An arginine, flanked by threonines, sits midway along a strand of our target, an AsnC family transcriptional regulator from Halobacteria. A 70-residue minibinder pairs its fourth strand with this strand and lays its first helix against a target helix.

Target: MVDAYAMIDAATGTSAEVCETLRDAEGIAAAYVITGDFDVIVELTGDDPHDLLETVTTTIRPLEGVGTTRTYVCID

Starting binder: RMNAEEWVALVEEVFGVELRLIAREIDEDNIRTLTYESKDGNTLLWIEFPANPDGSDDYDRAIVIIRMRR

Modelled complex:
């Protein structure tokens, strides 16, 4: 089991909607609207690093409003 | 633990990109950083690992960061 965190840049006015959608998605353990350089942070879970990255490409990035993502993979 | 080449291969497979090593650095704390970038500049893979006392890289304590621009 592997964890990761993704920081998400969202288009103006979309942060709450992006966050709410991701909160219910498979492979996402938590989602929050945040302050700072990024707008939403999510906690990713999966069986291996492939699953975590696939969630980013297939579930997060296709959402309307999502721009740049930055994924931190937990190695512990 | 995955080494740098294995991380590159995984990111290339999942994101459908080809990565090139664009930077290799060591800071004052003996942390080695490798930076890979896709040809279009939209995917960046950043791997940091501390050196073991013997000077080898410690992949068990690596930090892996992947940035993807839209």
């Amino acid at each position: 089991m592997v964890d990761a965190y993704a920081m998400i840049d969202a288009a103006t006015g979309t942060s709450a909607e992006v966050c709410e959608t991701l909160r219910d998605a498979e492979g996402i353990a938590a989602a929050y609207v945040i302050t700072g350089d990024f707008d939403v942070i999510v906690e990713l879970t999966g069986d291996d690093p492939h699953d975590l990255l696939e969630t980013v490409t297939t579930t997060i990035r296709p959402l309307e409003g999502v721009g740049t993502t930055r994924t931190y993979v937990c190695i512990d | 633990r995955m080494n740098a080449e294995e991380w590159v291969a995984l990111v290339e497979e999942v994101f459908g990109v080809e990565l090139r090593l664009i930077a290799r650095e060591i800071d004052e704390d003996n942390i080695r950083t490798l930076t890979y970038e896709s040809k279009d500049g939209n995917t960046l893979l950043w791997i940091e690992f501390p050196a073991n006392p013997d000077g080898s890289d410690d992949y068990d304590r690596a930090i892996v960061i992947i940035r993807m621009r839209r």

All structures and binding effects here are predicted by computation; none was measured. Each design is compared with the parent sequence, meaning the best so far.

## Reversing a charge

What happens with E6D in the binder's helix and R67E in its pairing strand? The pair is computed to be strongly favorable and enters the parent sequence. Binder Arg67 lay near target Arg70, like charge against like; Glu67 forms a salt bridge with it and still touches target Thr68. Position 6 has no lasting contact, so the charge reversal is the likelier cause, though it is not tested alone.

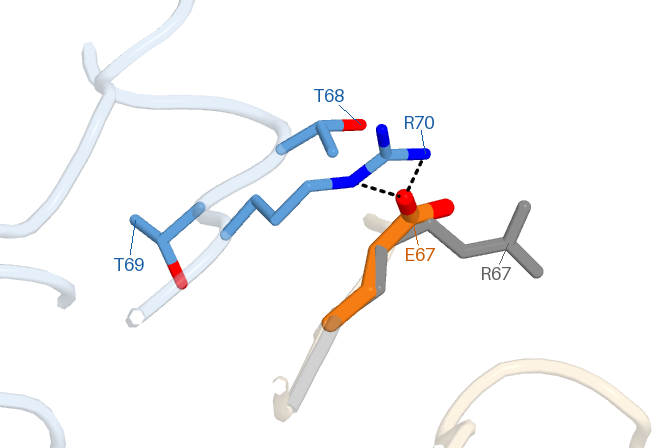
R67E beside target Thr68 and Arg70, with the old side chain gray, the new one orange and target residues blue. Throughout, dashed lines are the polar contacts of just the one model drawn; a bond that most other predictions lack is treated as absent in the text.

## Polar groups on the helix

How do E13Q and F15H fare? They are computed to be neutral, and the parent sequence stays. Binder Phe15 rested against target Leu53 and Thr57, whereas histidine hydrogen-bonds to Thr57, perhaps an even trade. Position 13 only grazes target His50 either way.

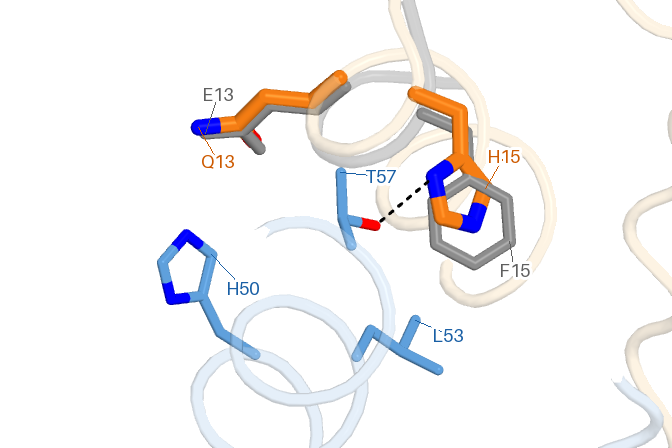
F15H and E13Q near target His50, Leu53 and Thr57.

## An arginine and a valine

What about E13R with I66V? This design is computed to be favorable and is carried forward. The substituted positions explain little: binder Arg13 still grazes target His50, and Val66 keeps the backbone bond to target Thr71. Elsewhere, the helix gains contacts with target Val56 and Thr57, and binder Ala62 gains a backbone bond to target Ile75, suggesting a subtle reseating.

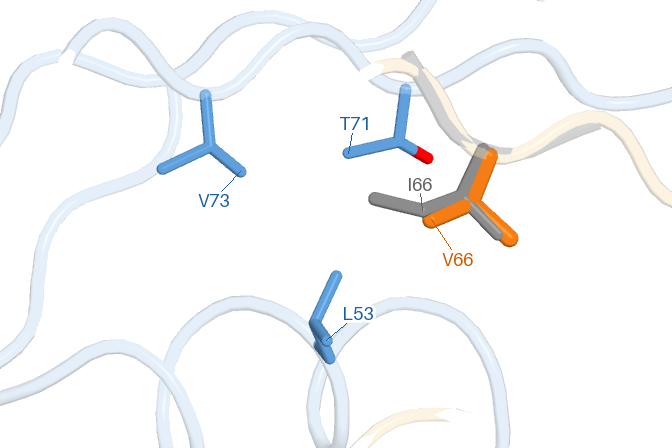
I66V among target Leu53, Thr71 and Val73.

## Where loop meets strand

What follows from A62P and V64L? The computed effect is favorable, so both are kept. Backbone bonds to target Ile75 and Val73 persist, although the binder's helix loses some packing. Proline may stiffen the loop entering the strand, but the contacts show no clear cause.

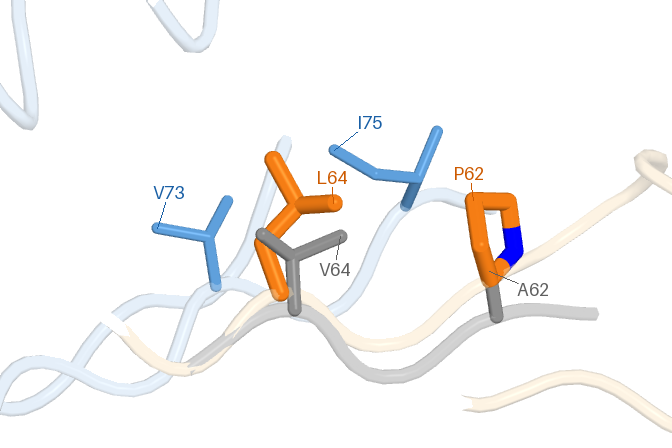
A62P and V64L alongside target Val73 and Ile75.

## Two charges and a ring

Suppose we combine R61E, L64F and E67Q? The result is computed to be strongly unfavorable. Binder Phe64 adds packing against target Leu53, Val73 and Ile75, but Gln67 replaces the salt bridge to target Arg70 with a hydrogen bond. Binder Glu61 largely loses contact with target Asp76, plausibly through repulsion. Added packing does not guarantee a gain.

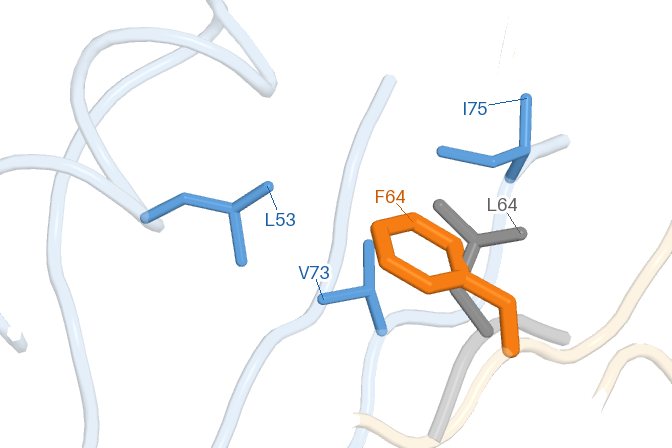
L64F among target Leu53, Val73 and Ile75.

## Helix, loop and strand

Where do W7H, N42L and M68S lead? They are computed to be favorable, and all join the parent sequence. Binder Ser68 keeps methionine's backbone bonds and adds a hydrogen bond to target Arg61. Binder His7 retains tryptophan's contact with target Ile75 but not Pro49, while Leu42 makes no steady contact. The new hydrogen bond is a plausible contributor, though not isolated.

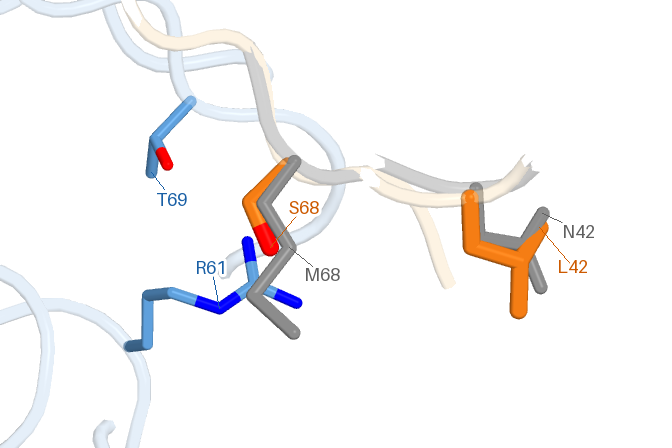
M68S and N42L, shown with target Arg61 and Thr69.

## Alanine and two glutamines

How does the binder respond to V66A, S68Q and R70Q? The set is computed to be unfavorable. Strand pairing survives, but Gln68 lacks serine's extra bond, and Gln70 loses arginine's bonds to the backbone of target Arg61 and Val66. Alanine may also fill too little space.

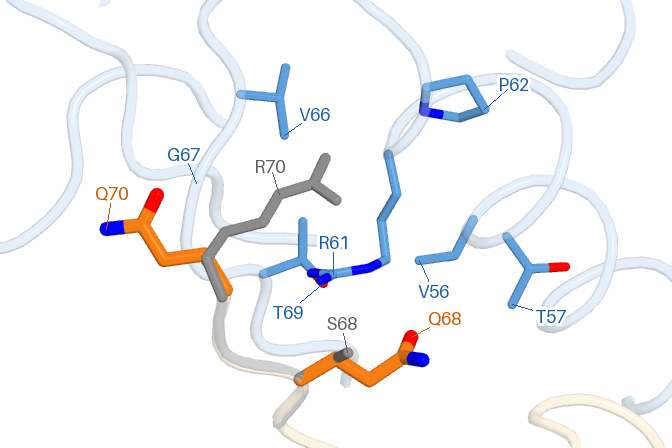
S68Q and R70Q near target Arg61, Val66, Gly67 and Thr69.

## One face of the strand

And L64I with V66Q? This pair is computed to be strongly unfavorable. The parent residues form backbone bonds with target Val73 and Thr71, but the variant cannot be placed reliably. A polar glutamine may suit these largely nonpolar surroundings poorly.

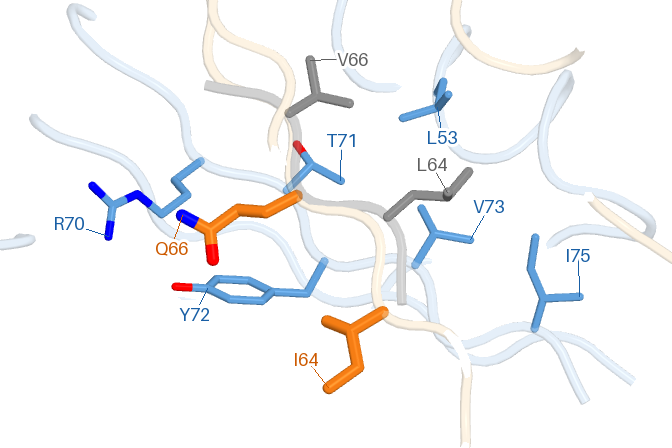
L64I and V66Q laid onto the parent's pose, near target Leu53, Thr71 and Val73.

## A helical turn apart

What do H7F and L10S do? Their computed effect is strongly unfavorable. Binder Phe7 reaches target Pro49, but Ser10 gives up leucine's contacts with Pro49 and His50. Losing that nonpolar cover probably outweighs what the ring adds.

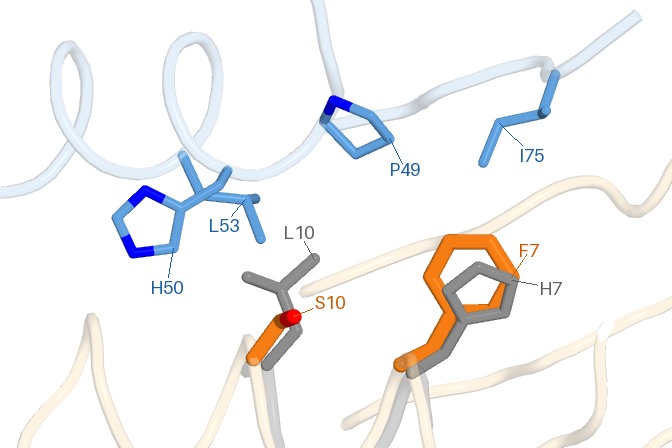
H7F and L10S near target Pro49, His50 and Ile75.

## Methionine and glutamate

Do L10M and R70E shift the balance? They are computed to make little difference and are not kept. Binder Met10 preserves leucine's contacts and adds target Leu53, while Glu70 loses arginine's hydrogen bonds. The effects may cancel, or both may be small.

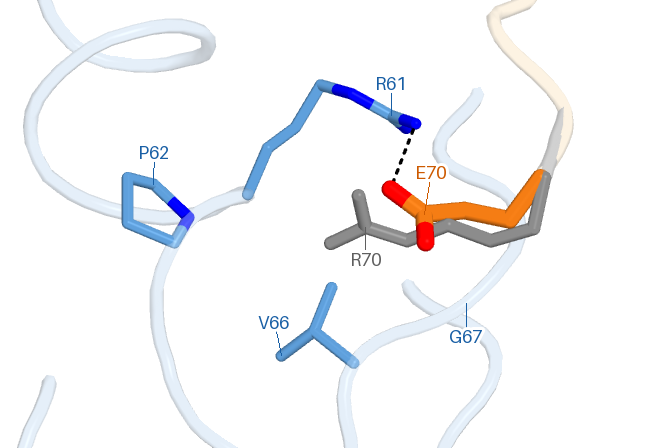
R70E near target Arg61, Val66 and Gly67.

## Across from the arginine

What comes of I65L with E67T? The design is computed to be unfavorable. Binder Leu65 meets target Arg70 and Tyr72 as isoleucine did. Thr67 hydrogen-bonds to that arginine but loses the salt bridge and the contact with target Thr68, again suggesting that charge matters here.

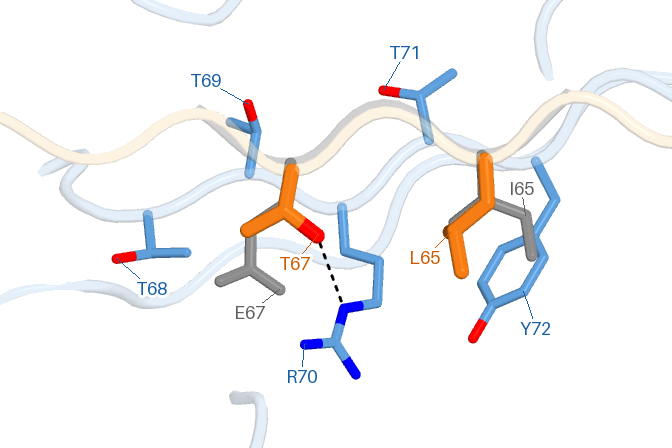
I65L and E67T opposite target Thr68, Arg70 and Tyr72.

## Longer nonpolar side chains

How about V14F and I65M? Together they are computed to be unfavorable. Binder Phe14 touches target Glu54 instead of Thr57, and its neighbor Phe15 loses target Leu53. Met65 keeps isoleucine's partners, so the bulky ring may be unsettling the helix.

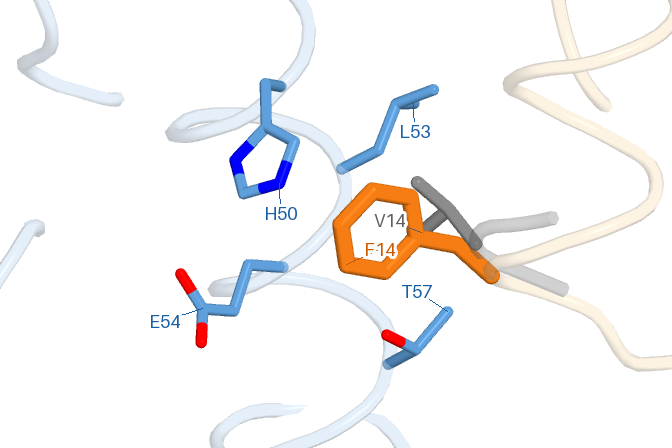
V14F against target His50, Leu53, Glu54 and Thr57.

## Strand and tail

What if I65M comes with S68T and R70E? This combination is computed to be unfavorable. Binder Met65 keeps the same partners, but Thr68, despite its hydroxyl, lacks serine's extra bond to target Arg61, and Glu70 loses the tail's hydrogen bonds. Since R70E appeared in a neutral design, suspicion leans toward the other two.

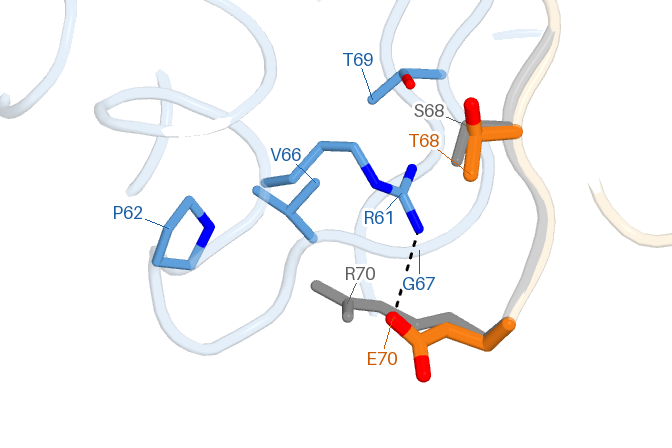
S68T and R70E near target Arg61, Gly67 and Thr69.

## Branched side chains

What would you expect from I65V and V66T? They are computed to be strongly unfavorable. The parent's contacts with target Arg70, Thr71 and Tyr72 give way to an uncertain placement. Both new residues generally suit strands, so reduced packing or a buried hydroxyl are possible explanations.

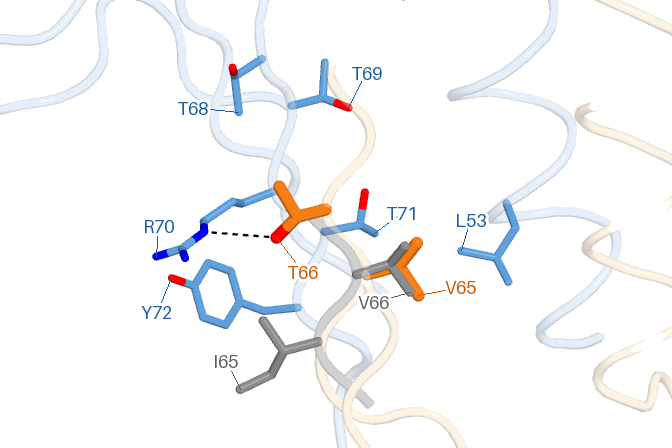
I65V and V66T with target Leu53, Arg70, Thr71 and Tyr72.

## A ring and an acid

How does the strand take I65Y and S68E? The computed outcome is unfavorable. Binder Tyr65 touches target Tyr72 but no longer Arg70. Glu68 loses serine's extra bond and forms no salt bridge with target Arg61: nearby opposite charges need not pair.

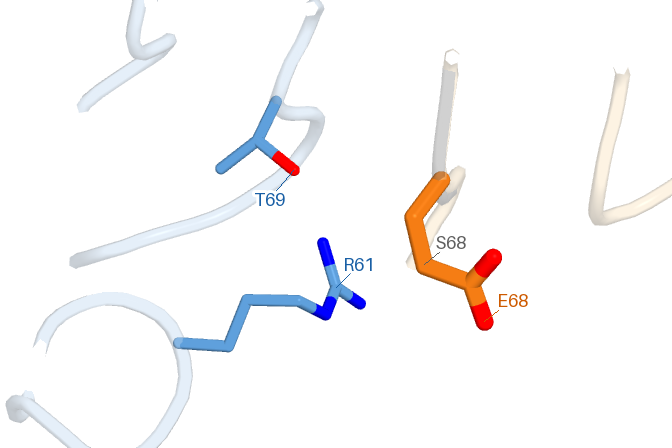
S68E beside target Arg61 and Thr69.

## Helix and tail

What is the effect of L10F with R69L? It is computed to be strongly unfavorable. Binder Phe10 adds target Leu53, and Leu69 settles against target Thr68, which arginine only brushed. However, binder Val14 loses target Thr57, and binder Arg70 loses its bond to target Arg61, so local gains may disturb the wider fit.

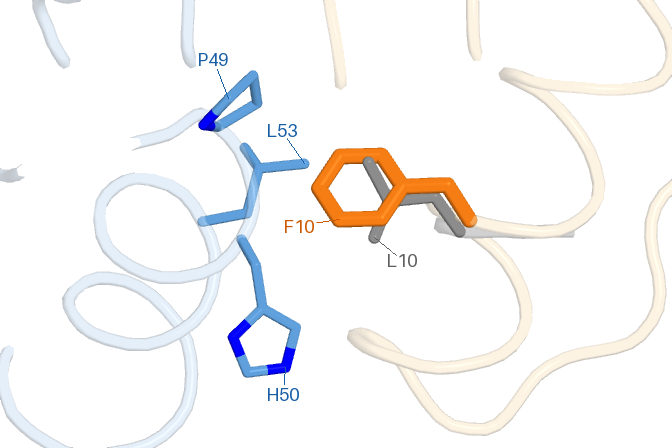
L10F against target Pro49, His50 and Leu53.

## Three aromatics

What do F15Y, P62W and E67Y bring? The trio is computed to be strongly unfavorable. Binder Tyr15 loses target Val56, and Tyr67 loses target Arg70, while Trp62 keeps proline's contacts with target Ile75. The missing salt bridge is a likely contributor.

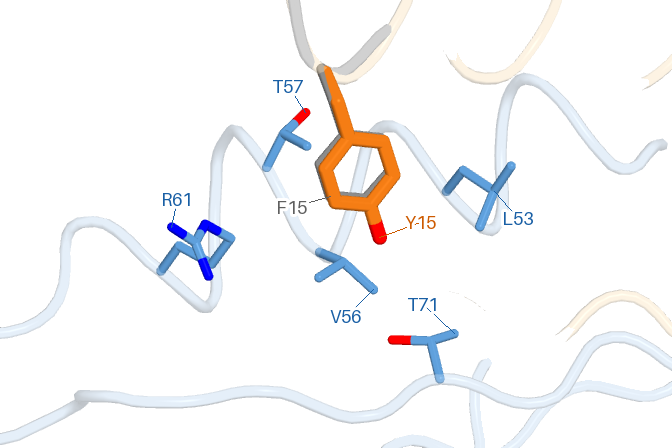
F15Y near target Leu53, Val56 and Thr57.

## Along the pairing edge

Where do P62M, V66Y and S68N leave us? With a design computed to be strongly unfavorable. Binder Met62 keeps target Ile75, and Tyr66 adds packing against target Leu53, Thr71 and Val73. Yet Asn68 lacks serine's extra bond, and binder Met2 and His7 leave target Ile75. The tyrosine may be too large for the space.

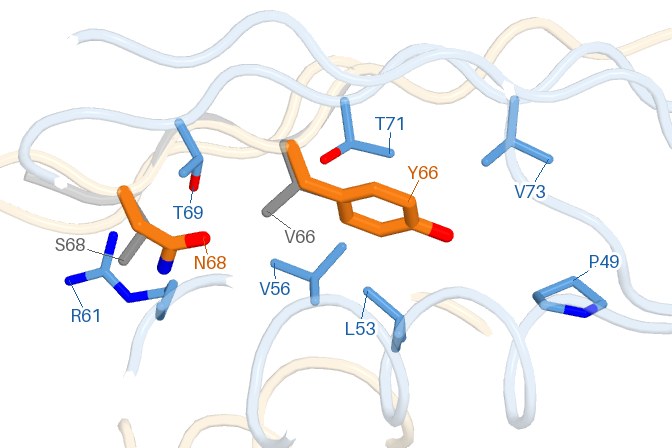
S68N and V66Y near target Leu53, Arg61, Thr71 and Val73.

## What this target wants

The best design carries E6D, W7H, E13R, N42L, A62P, V64L, I66V, R67E and M68S. It is computed to be strongly favorable relative to the start, with a confidently predicted interface.

Final binder: RMNAEDHVALVERVFGVELRLIAREIDEDNIRTLTYESKDGLTLLWIEFPANPDGSDDYDRPILIVESRR

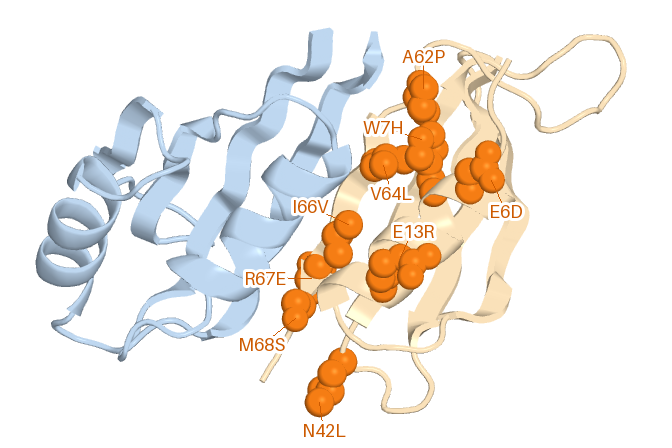
The final complex, with the target pale blue, the binder pale orange and side chains that differ from the start as orange spheres.

The predictions favor backbone pairing from binder positions 62, 64, 66 and 68 to target Ile75, Val73, Thr71 and Thr69. Along that edge they prefer proline at 62, modest aliphatic residues at 64 to 66, glutamate at 67 facing target Arg70, and serine at 68 bonding to target Arg61. On the binder's helix, nonpolar Leu10, Val14 and Phe15 cover the target surface from Pro49 to Thr57, with methionine at 10 and histidine at 15 apparently tolerated.

They disfavor designs that drop the salt bridge, replace Ser68, put polar residues at 10 or 66, or add rings at 10, 14 or 64 to 66. Because substitutions always came in groups, each single-position preference remains an inference.